Design review of a minibinder against the phospholipase A2 receptor lectin domain

The starting design was a 74-residue minibinder that sat edge to edge with a strand of its target, a C-type lectin domain of the Pongo abelii secretory phospholipase A2 receptor. All structures were predicted, and every binding outcome was inferred from them rather than measured.

Target sequence: HGGFCYKIDTVLRSFDQASSGYYCPPALVTITNRFEQAFITSLIGSVVKMKDSYFWIALQDQNDTGEYTWKPAGQKPEPVQYTHWNAHQPRYSGGCVAMRGRHPPGRWEVKHCRHFKAMSLC

Starting binder sequence: QSRYNSDFDLDALLAAPRLVGVRYMPRTDSFDLIFRPPPGLAGRRAELILGIYPETDAERRRLREAAEEFRRRQ

Folding the sequences together gives this model.
């Protein structure tokens, strides 16, 4: 991540749209360690001021197996080692994961892949 | 279509001291606002990009003018 950039797509989209690779190229982000998470949390908080903001990340339980895995576009699924779940999360299987912008910032929550609309972190 | 809404203050974003670029993105008909990381994030050279989709002609003009202004500074 030295020399990389993070992009926020500010249109509220379903996970399917956000993960297609069209609006969020090359892919939604994966977050594999606490230092990356802390950096992203601080970076987003410095620009996005709204209280109720959510950002899709490349984590989902695509086949309703009960196990959430990283699946950025064009890559095979990777198991999760590092997590940053909000309290009482994940709440159910078969969902898609969005990161909160605030209250508490950076925490991950399961949302409905088609019905919930969120910004995207690329 | 449901674009970003009034939750973003475009005037504040365009006036931000850490804004270092505005770029038109023809494929999505949107604008990338490029921000330097805040000073407290030492050891990282990551940029933050905010992809903005103008909802009105006035917003589009503001963003286009900003993109042209940054291009001239280059």
């Amino acid at each position: 991540h030295g020399g990389f950039c993070y992009k926020i797509d500010t249109v509220l989209r379903s996970f399917d749209q956000a993960s297609s690779g069209y609006y969020c190229p090359p892919a939604l982000v994966t977050i594999t360690n606490r230092f990356e998470q802390a950096f992203i949390t601080s970076l987003i908080g410095s620009v996005v001021k709204m209280k109720d903001s959510y950002f899709w990340i490349a984590l989902q339980d695509q086949n309703d197996t009960g196990e959430y895995t990283w699946k950025p576009a064009g890559q095979k699924p990777e198991p999760v080692q590092y997590t940053h779940w909000n309290a009482h999360q994940p709440r159910y299987s078969g969902g898609c994961v969005a990161m909160r912008g605030r209250h508490p910032p950076g925490r991950w929550e399961v949302k409905h892949c088609r019905h919930f609309k969120a910004m995207s972190l690329c | 279509q449901s674009r970003y809404n009034s939750d973003f203050d475009l005037d504040a974003l365009l006036a931000a001291p850490r804004l270092v670029g505005v770029r038109y993105m023809p494929r999505t008909d949107s604008f990338d606002l490029i921000f330097r990381p805040p000073p407290g994030l030492a050891g990282r050279r990551a940029e933050l990009i905010l992809g903005i989709y103008p909802e009105t002609d006035a917003e589009r003009r503001r963003l286009r003018e900003a993109a042209e202004e940054f291009r001239r500074r280059q």

The binder's third strand made backbone hydrogen bonds from Glu47, Ile49 and Gly51 to target Phe4, Tyr6, Ile8 and Thr10. Binder Phe35, Leu41 and Leu48 lay against a helical stretch running from target Phe39 to Val47, while the binder's N-terminal loop rested near target Thr10 and Met50. Mutations always refer to the binder, and the starting design served as the first lead.

1. Arg44Asn + Leu48Gln + Ile49Val left a much weaker predicted binder. Binder Leu48 had nestled among target Tyr6, Ile8, Leu43 and Val47, a hydrophobic patch that probably suited a polar amide poorly. The variant had no reliable pose, so its new contacts could not be read.

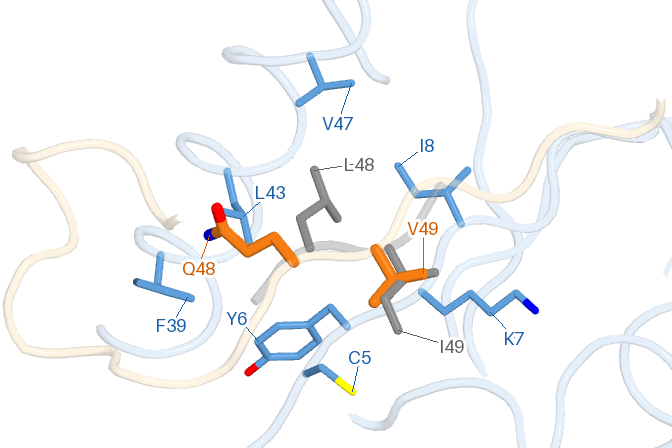
Ile49Val + Leu48Gln overlaid on the earlier pose near target Tyr6, Ile8 and Leu43, with old side chains gray, new ones orange and target residues blue. In every panel, a dashed line is a polar contact in that particular model; a bond that most other predictions lack is treated as absent in the text.

2. For Tyr4Asp + Leu13Val + Glu47Trp + Gly51Ser, predicted affinity was severely compromised. Binder Tyr4 had rested on target Thr10, and binder Glu47 and Gly51 had held the ends of the strand pairing. That pairing may have been disturbed, but no dependable placement emerged to show it.

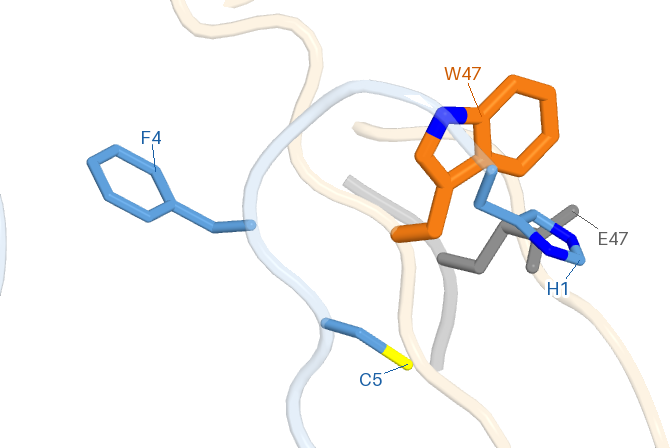
Glu47Trp beside target His1, Phe4 and Cys5.

3. The Asp7Glu + Phe35Pro + Leu48Val mutations sharply reduced predicted affinity, and the docking became uncertain. Binder Phe35 and Leu48 had both touched target Val47. Proline lacks a backbone NH and may have distorted the binder's second strand, while valine offered less reach than leucine.

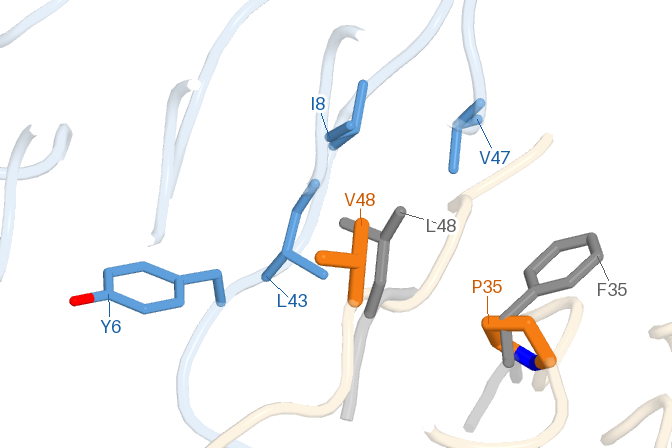
Leu48Val + Phe35Pro with target Tyr6, Ile8, Leu43 and Val47.

4. Arg27Gln + Leu48Arg + Ile49Val amounted to a large downgrade in modelled binding, with no trustworthy pose. Binder Arg27 had hydrogen-bonded to target Tyr22. Replacing it may have mattered, as may putting a charge into the hydrophobic patch around binder position 48.

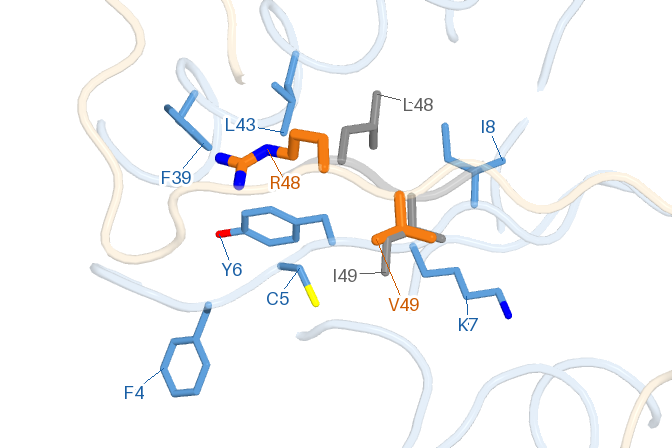
Ile49Val + Leu48Arg overlaid on the earlier pose near target Tyr6, Lys7 and Leu43.

5. Phe35His + Arg44Lys + Leu48Asp left the binder far weaker in prediction and without a settled position. Both hydrophobic side chains that were replaced had met target Val47, and burying aspartate there would probably carry a steep desolvation cost.

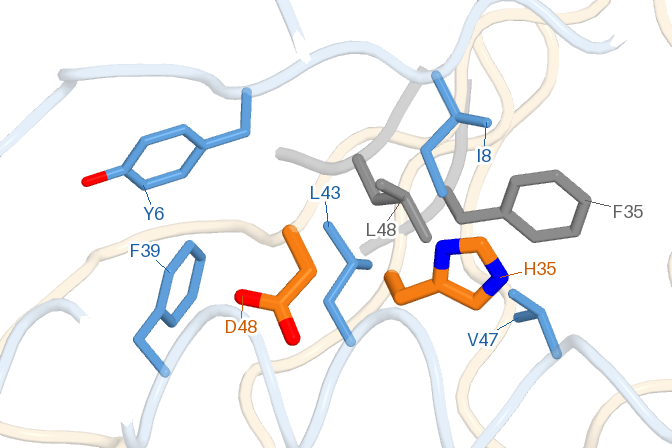
Leu48Asp + Phe35His with target Tyr6, Leu43 and Val47.

6. For Asn5Arg + Arg44Phe + Ala46Val, predicted affinity was greatly improved, and the variant became the current lead. Binder Ala46 had touched only target Phe39, whereas valine also reached target Phe4 and Tyr6, plausibly filling this aromatic corner better. Binder Phe44 kept the contact with target Phe39. The N-terminal loop also shifted: binder Arg5 met target Thr10, and binder Tyr4 and Ser6 gained backbone bonds to target Leu12 and Thr10. Either region could have supplied the gain.

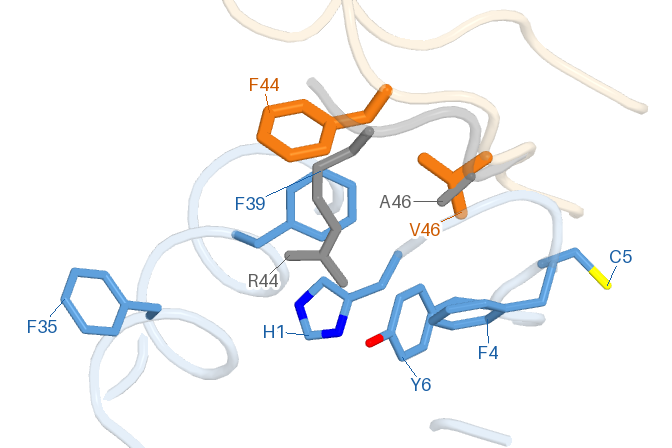
Ala46Val + Arg44Phe with target Phe4, Tyr6 and Phe39.

7. The Val46Leu + Leu50Met + Ile52Asn mutations cut predicted affinity heavily, and no credible complex formed. Leucine may have crowded the aromatic corner. Binder Leu50 had also lain against target Ile8 and Val47, and binder Ile52 against target Thr10, so the cause stayed unresolved.

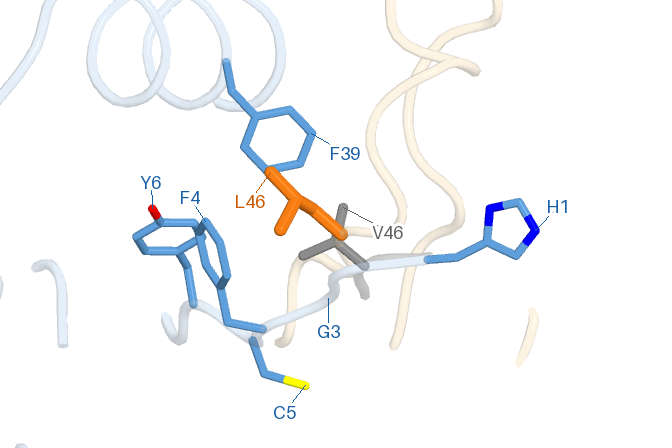
Val46Leu among target Phe4, Tyr6 and Phe39.

8. Arg18Gln + Phe44Ile + Glu47Asp was a major downgrade in computed binding. Binder Gln18 lost arginine's hydrogen bonds to target Ser46, and binder Ile44 touched target Phe4 instead of Phe39. Binder Asp47 kept the strand pairing, which suggested that a looser hold on the target helix contributed.

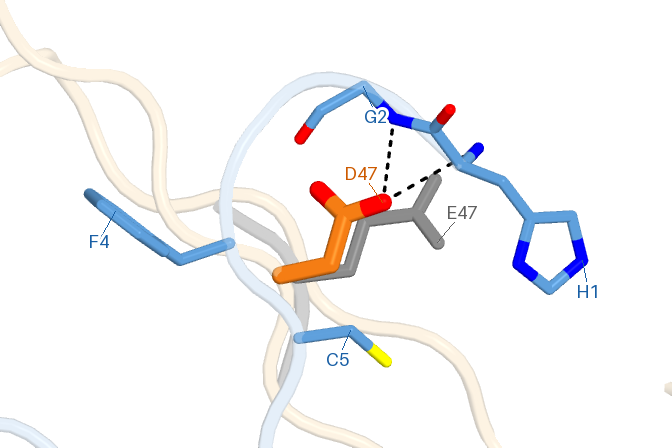
Glu47Asp beside target His1, Gly2, Phe4 and Cys5.

9. Arg3Lys + Arg5Trp + Glu47Ala + Tyr53Met produced a much weaker predicted binder. Binder Met53 lost tyrosine's hydrogen bond to target Arg13 and only grazed target Val11. Binder Ala47 stayed paired, but the N-terminal loop lost its backbone bonds to target Thr10 and Leu12, a plausible source of the decline.

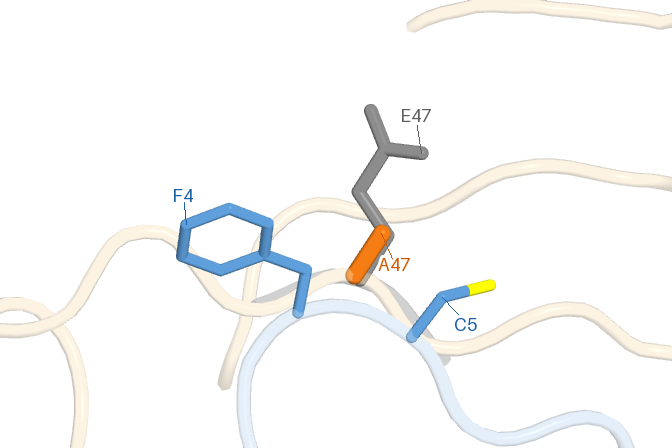
Glu47Ala beside target Phe4 and Cys5.

10. For Asp32Gly + Arg45Ser + Leu48Val, expected affinity was badly compromised, and the pose was uncertain. Glycine removed the carboxylate that had formed a salt bridge with target Lys7, and valine again may have underfilled the hydrophobic patch.

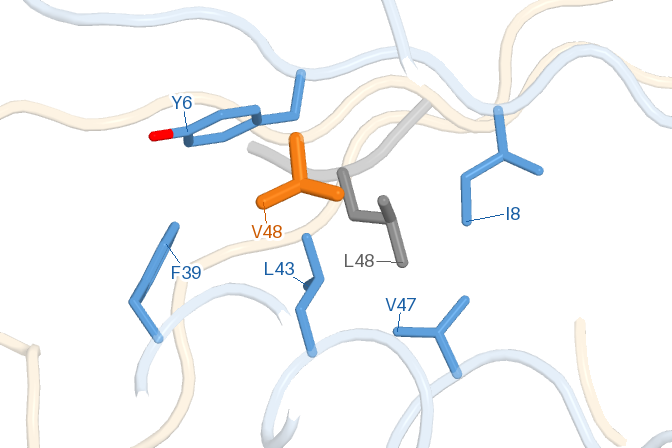
Leu48Val among target Tyr6, Ile8, Leu43 and Val47.

11. The Ser2Met + Tyr4Gln + Ser6Leu mutations lowered predicted affinity. Binder Gln4 kept the backbone bond to target Leu12. Binder Leu6 reached target Leu12 and Ser53 but gave up the bond to target Thr10 and the contact with target Met119, perhaps because its bulk displaced the loop.

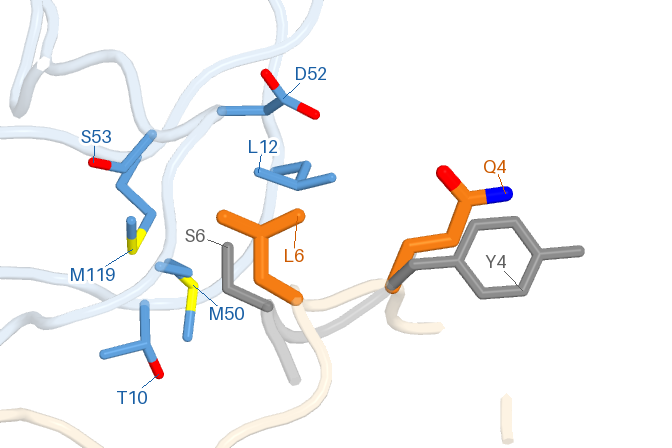
Ser6Leu + Tyr4Gln with target Thr10, Leu12, Met50 and Ser53.

12. Tyr4Val + Ser6Ala + Gly51Ala was an upgrade in modelled binding and became the current lead. All three positions kept their backbone bonds, while binder Leu50 lost target Ile8 and binder Tyr53 lost its bond to target Arg13. The contacts did not explain the gain, though replacing glycine may have stiffened the strand.

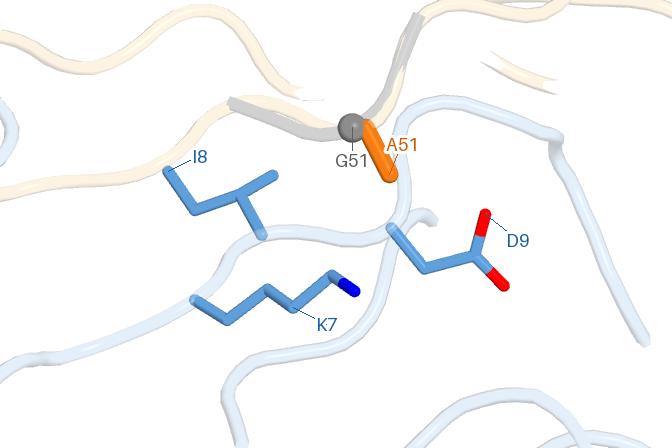
Gly51Ala beside target Lys7, Ile8 and Asp9.

13. Ala6Ile + Thr28Phe + Phe35Ile left a far weaker predicted binder. Binder Ile6 lost the backbone bond to target Thr10 and only brushed target Met50, suggesting again that bulk fitted poorly there. Binder Phe28 added contact with target Tyr23, but neighbouring binder Arg27 lost its hydrogen bonds to target Tyr22.

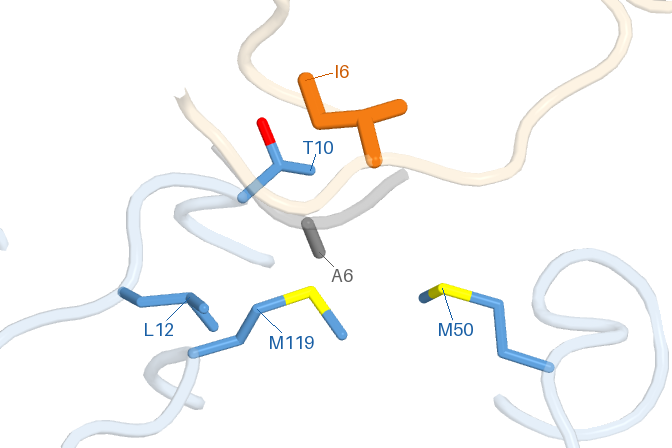
Ala6Ile with target Thr10, Leu12, Met50 and Met119.

14. For Ala6Met + Phe44Ile + Arg45His, computed affinity was reduced. Flexible binder Met6 kept the bond to target Thr10 and touched more surface, and binder His45 made a backbone bond to target Phe4. Binder Ile44, however, lost contact with target Phe39, which may have outweighed those additions.

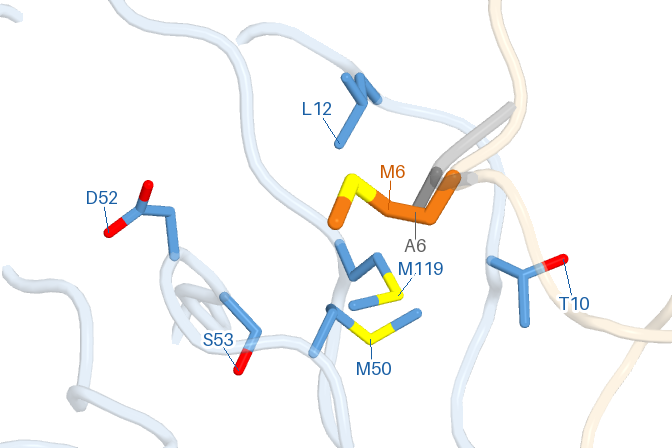
Ala6Met with target Thr10, Leu12, Met50, Ser53 and Met119.

15. The Arg5Glu + Leu48Lys + Ala51Val mutations severely compromised predicted affinity, and the binder could not be placed reliably. Lysine put a charge where leucine had met target Ile8 and Leu43, a likely penalty, although the other mutations, both at positions contacting target Thr10, could have contributed.

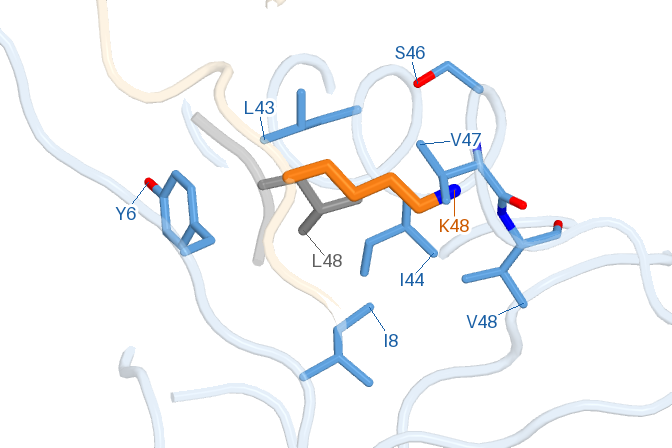
Leu48Lys overlaid on the earlier pose near target Tyr6, Ile8, Leu43 and Val47.

16. Ala16His + Gly40Glu + Arg45Gly + Glu47Arg counted as an upgrade in predicted binding and became the current lead. Binder Arg47 kept the backbone pairing with target Phe4 and Tyr6. Binder His16 lightly touched target Ser46 and Val47, binder Gly45 skimmed the target's N-terminus, and binder Glu40 made no lasting contact. These small differences gave no clear reason for the gain.

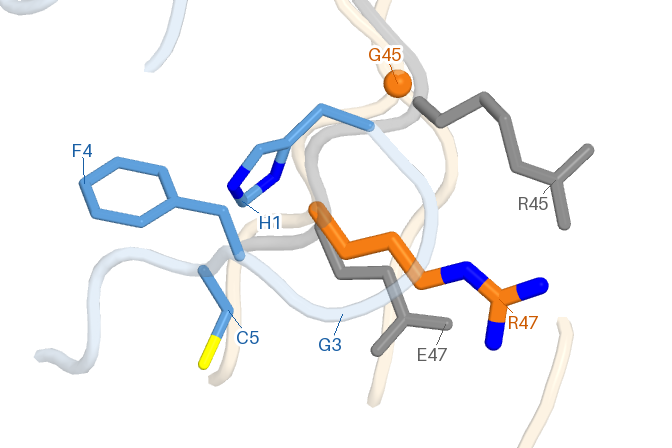
Glu47Arg + Arg45Gly beside target His1, Gly3, Phe4 and Cys5.

17. Phe8Trp + Pro37Gly + Ile49Leu left the binder much weaker in prediction. Binder Trp8 and Leu49 kept their predecessors' partners, and contacts elsewhere were both gained and lost, so they explained little. Glycine may have loosened its loop, and leucine generally favors strands less than isoleucine does.

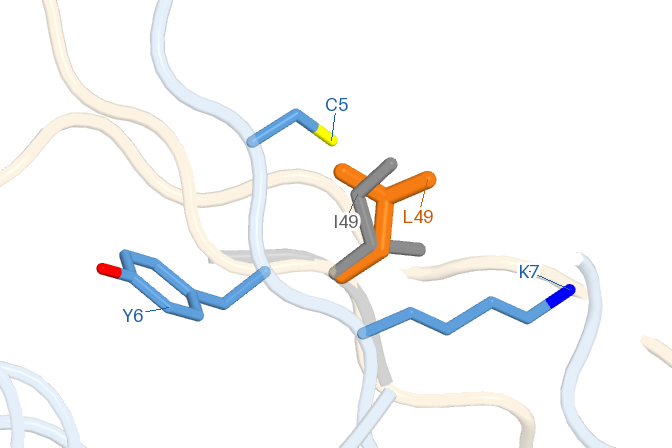
Ile49Leu beside target Cys5, Tyr6 and Lys7.

18. For Phe8Gly + Leu48Ile + Ala51Gln, modelled affinity was greatly reduced. Binder Gly8 lost the ring's packing against target Thr10, Val48, Met50 and Met119, and the loop's backbone bonds to the target also went, suggesting that the ring had anchored it. Binder Ile48 no longer reached target Tyr6. New hydrogen bonds from binder Gln51 to target Lys7 and Tyr23 apparently did not compensate.

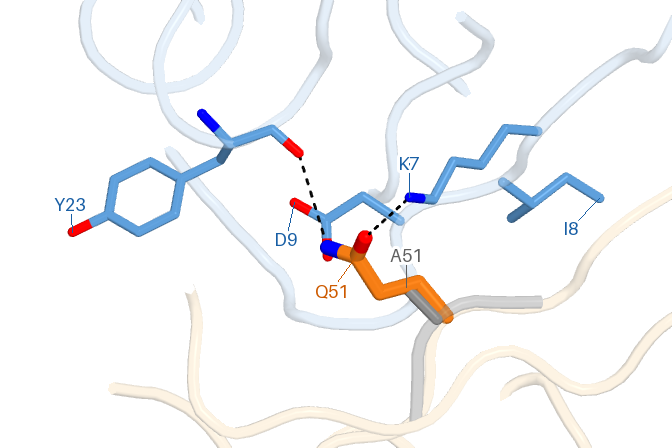
Ala51Gln with target Lys7, Ile8, Asp9 and Tyr23.

19. The Arg27Ile + Pro38Glu + Gly45Thr mutations weakened predicted affinity. Binder Ile27 could not replace arginine's hydrogen bond to the backbone of target Tyr22. Binder Thr45 gained a backbone bond to target Phe4, but binder Leu41 left target Ser42 and Leu43, and binder Ala51 lost its backbone pairing with target Thr10, probably a net loss.

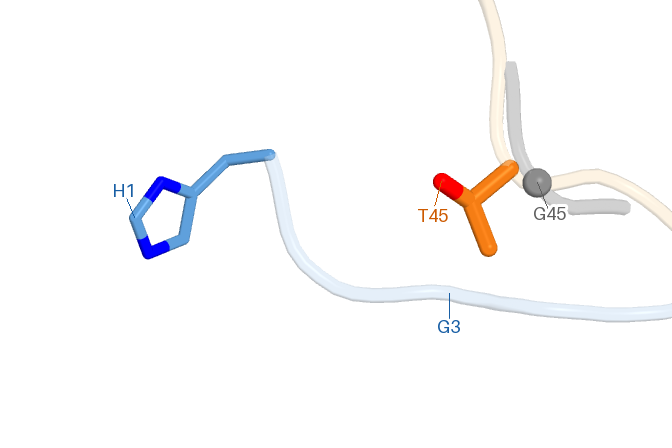
Gly45Thr beside target His1 and Gly3.

The best design was variant 16, which carried the mutations of variants 6, 12 and 16. It was predicted to bind far better than the start, with a confidently modelled interface.

Final binder sequence: QSRVRADFDLDALLAHPRLVGVRYMPRTDSFDLIFRPPPELAGFGVRLILAIYPETDAERRRLREAAEEFRRRQ

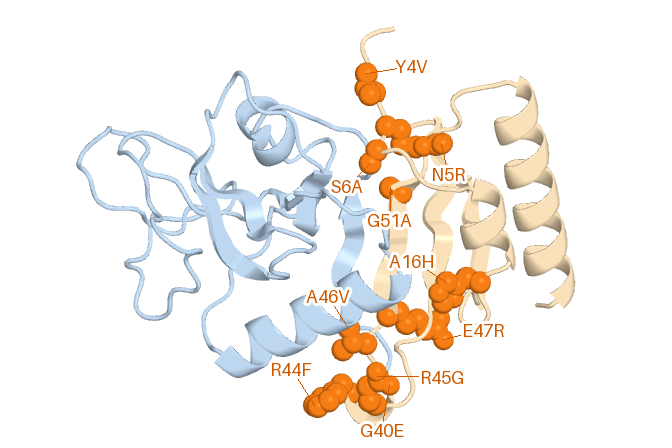
The final complex, with the target pale blue, the binder pale orange and side chains that differ from the start as orange spheres.

The predictions favored a binder strand, positions 47 to 51, paired with target Phe4 through Thr10 and supported by hydrophobic side chains. These were binder Leu48 against target Tyr6, Ile8, Leu43 and Val47, binder Ile49 over target Cys5 and Lys7, and binder Phe44 and Val46 in the aromatic corner around target Phe39. Every variant that replaced binder Leu48 fared far worse, although none changed it alone.

In the binder's N-terminal loop, the predictions favored Phe8 and a small residue at position 6, both against target Met50 and Met119. The leads also kept polar links from binder Arg18, Arg27 and Asp32 to target Ser46, Tyr22 and Lys7, respectively. Binder position 47 bonded through its backbone and accepted glutamate or arginine, while position 51 did best with alanine or glycine. As far as combined mutations could show, the binder changes to avoid were polar, charged or beta-branched residues at 48, bulk at 6, isoleucine at 44 and loss of the ring at 8.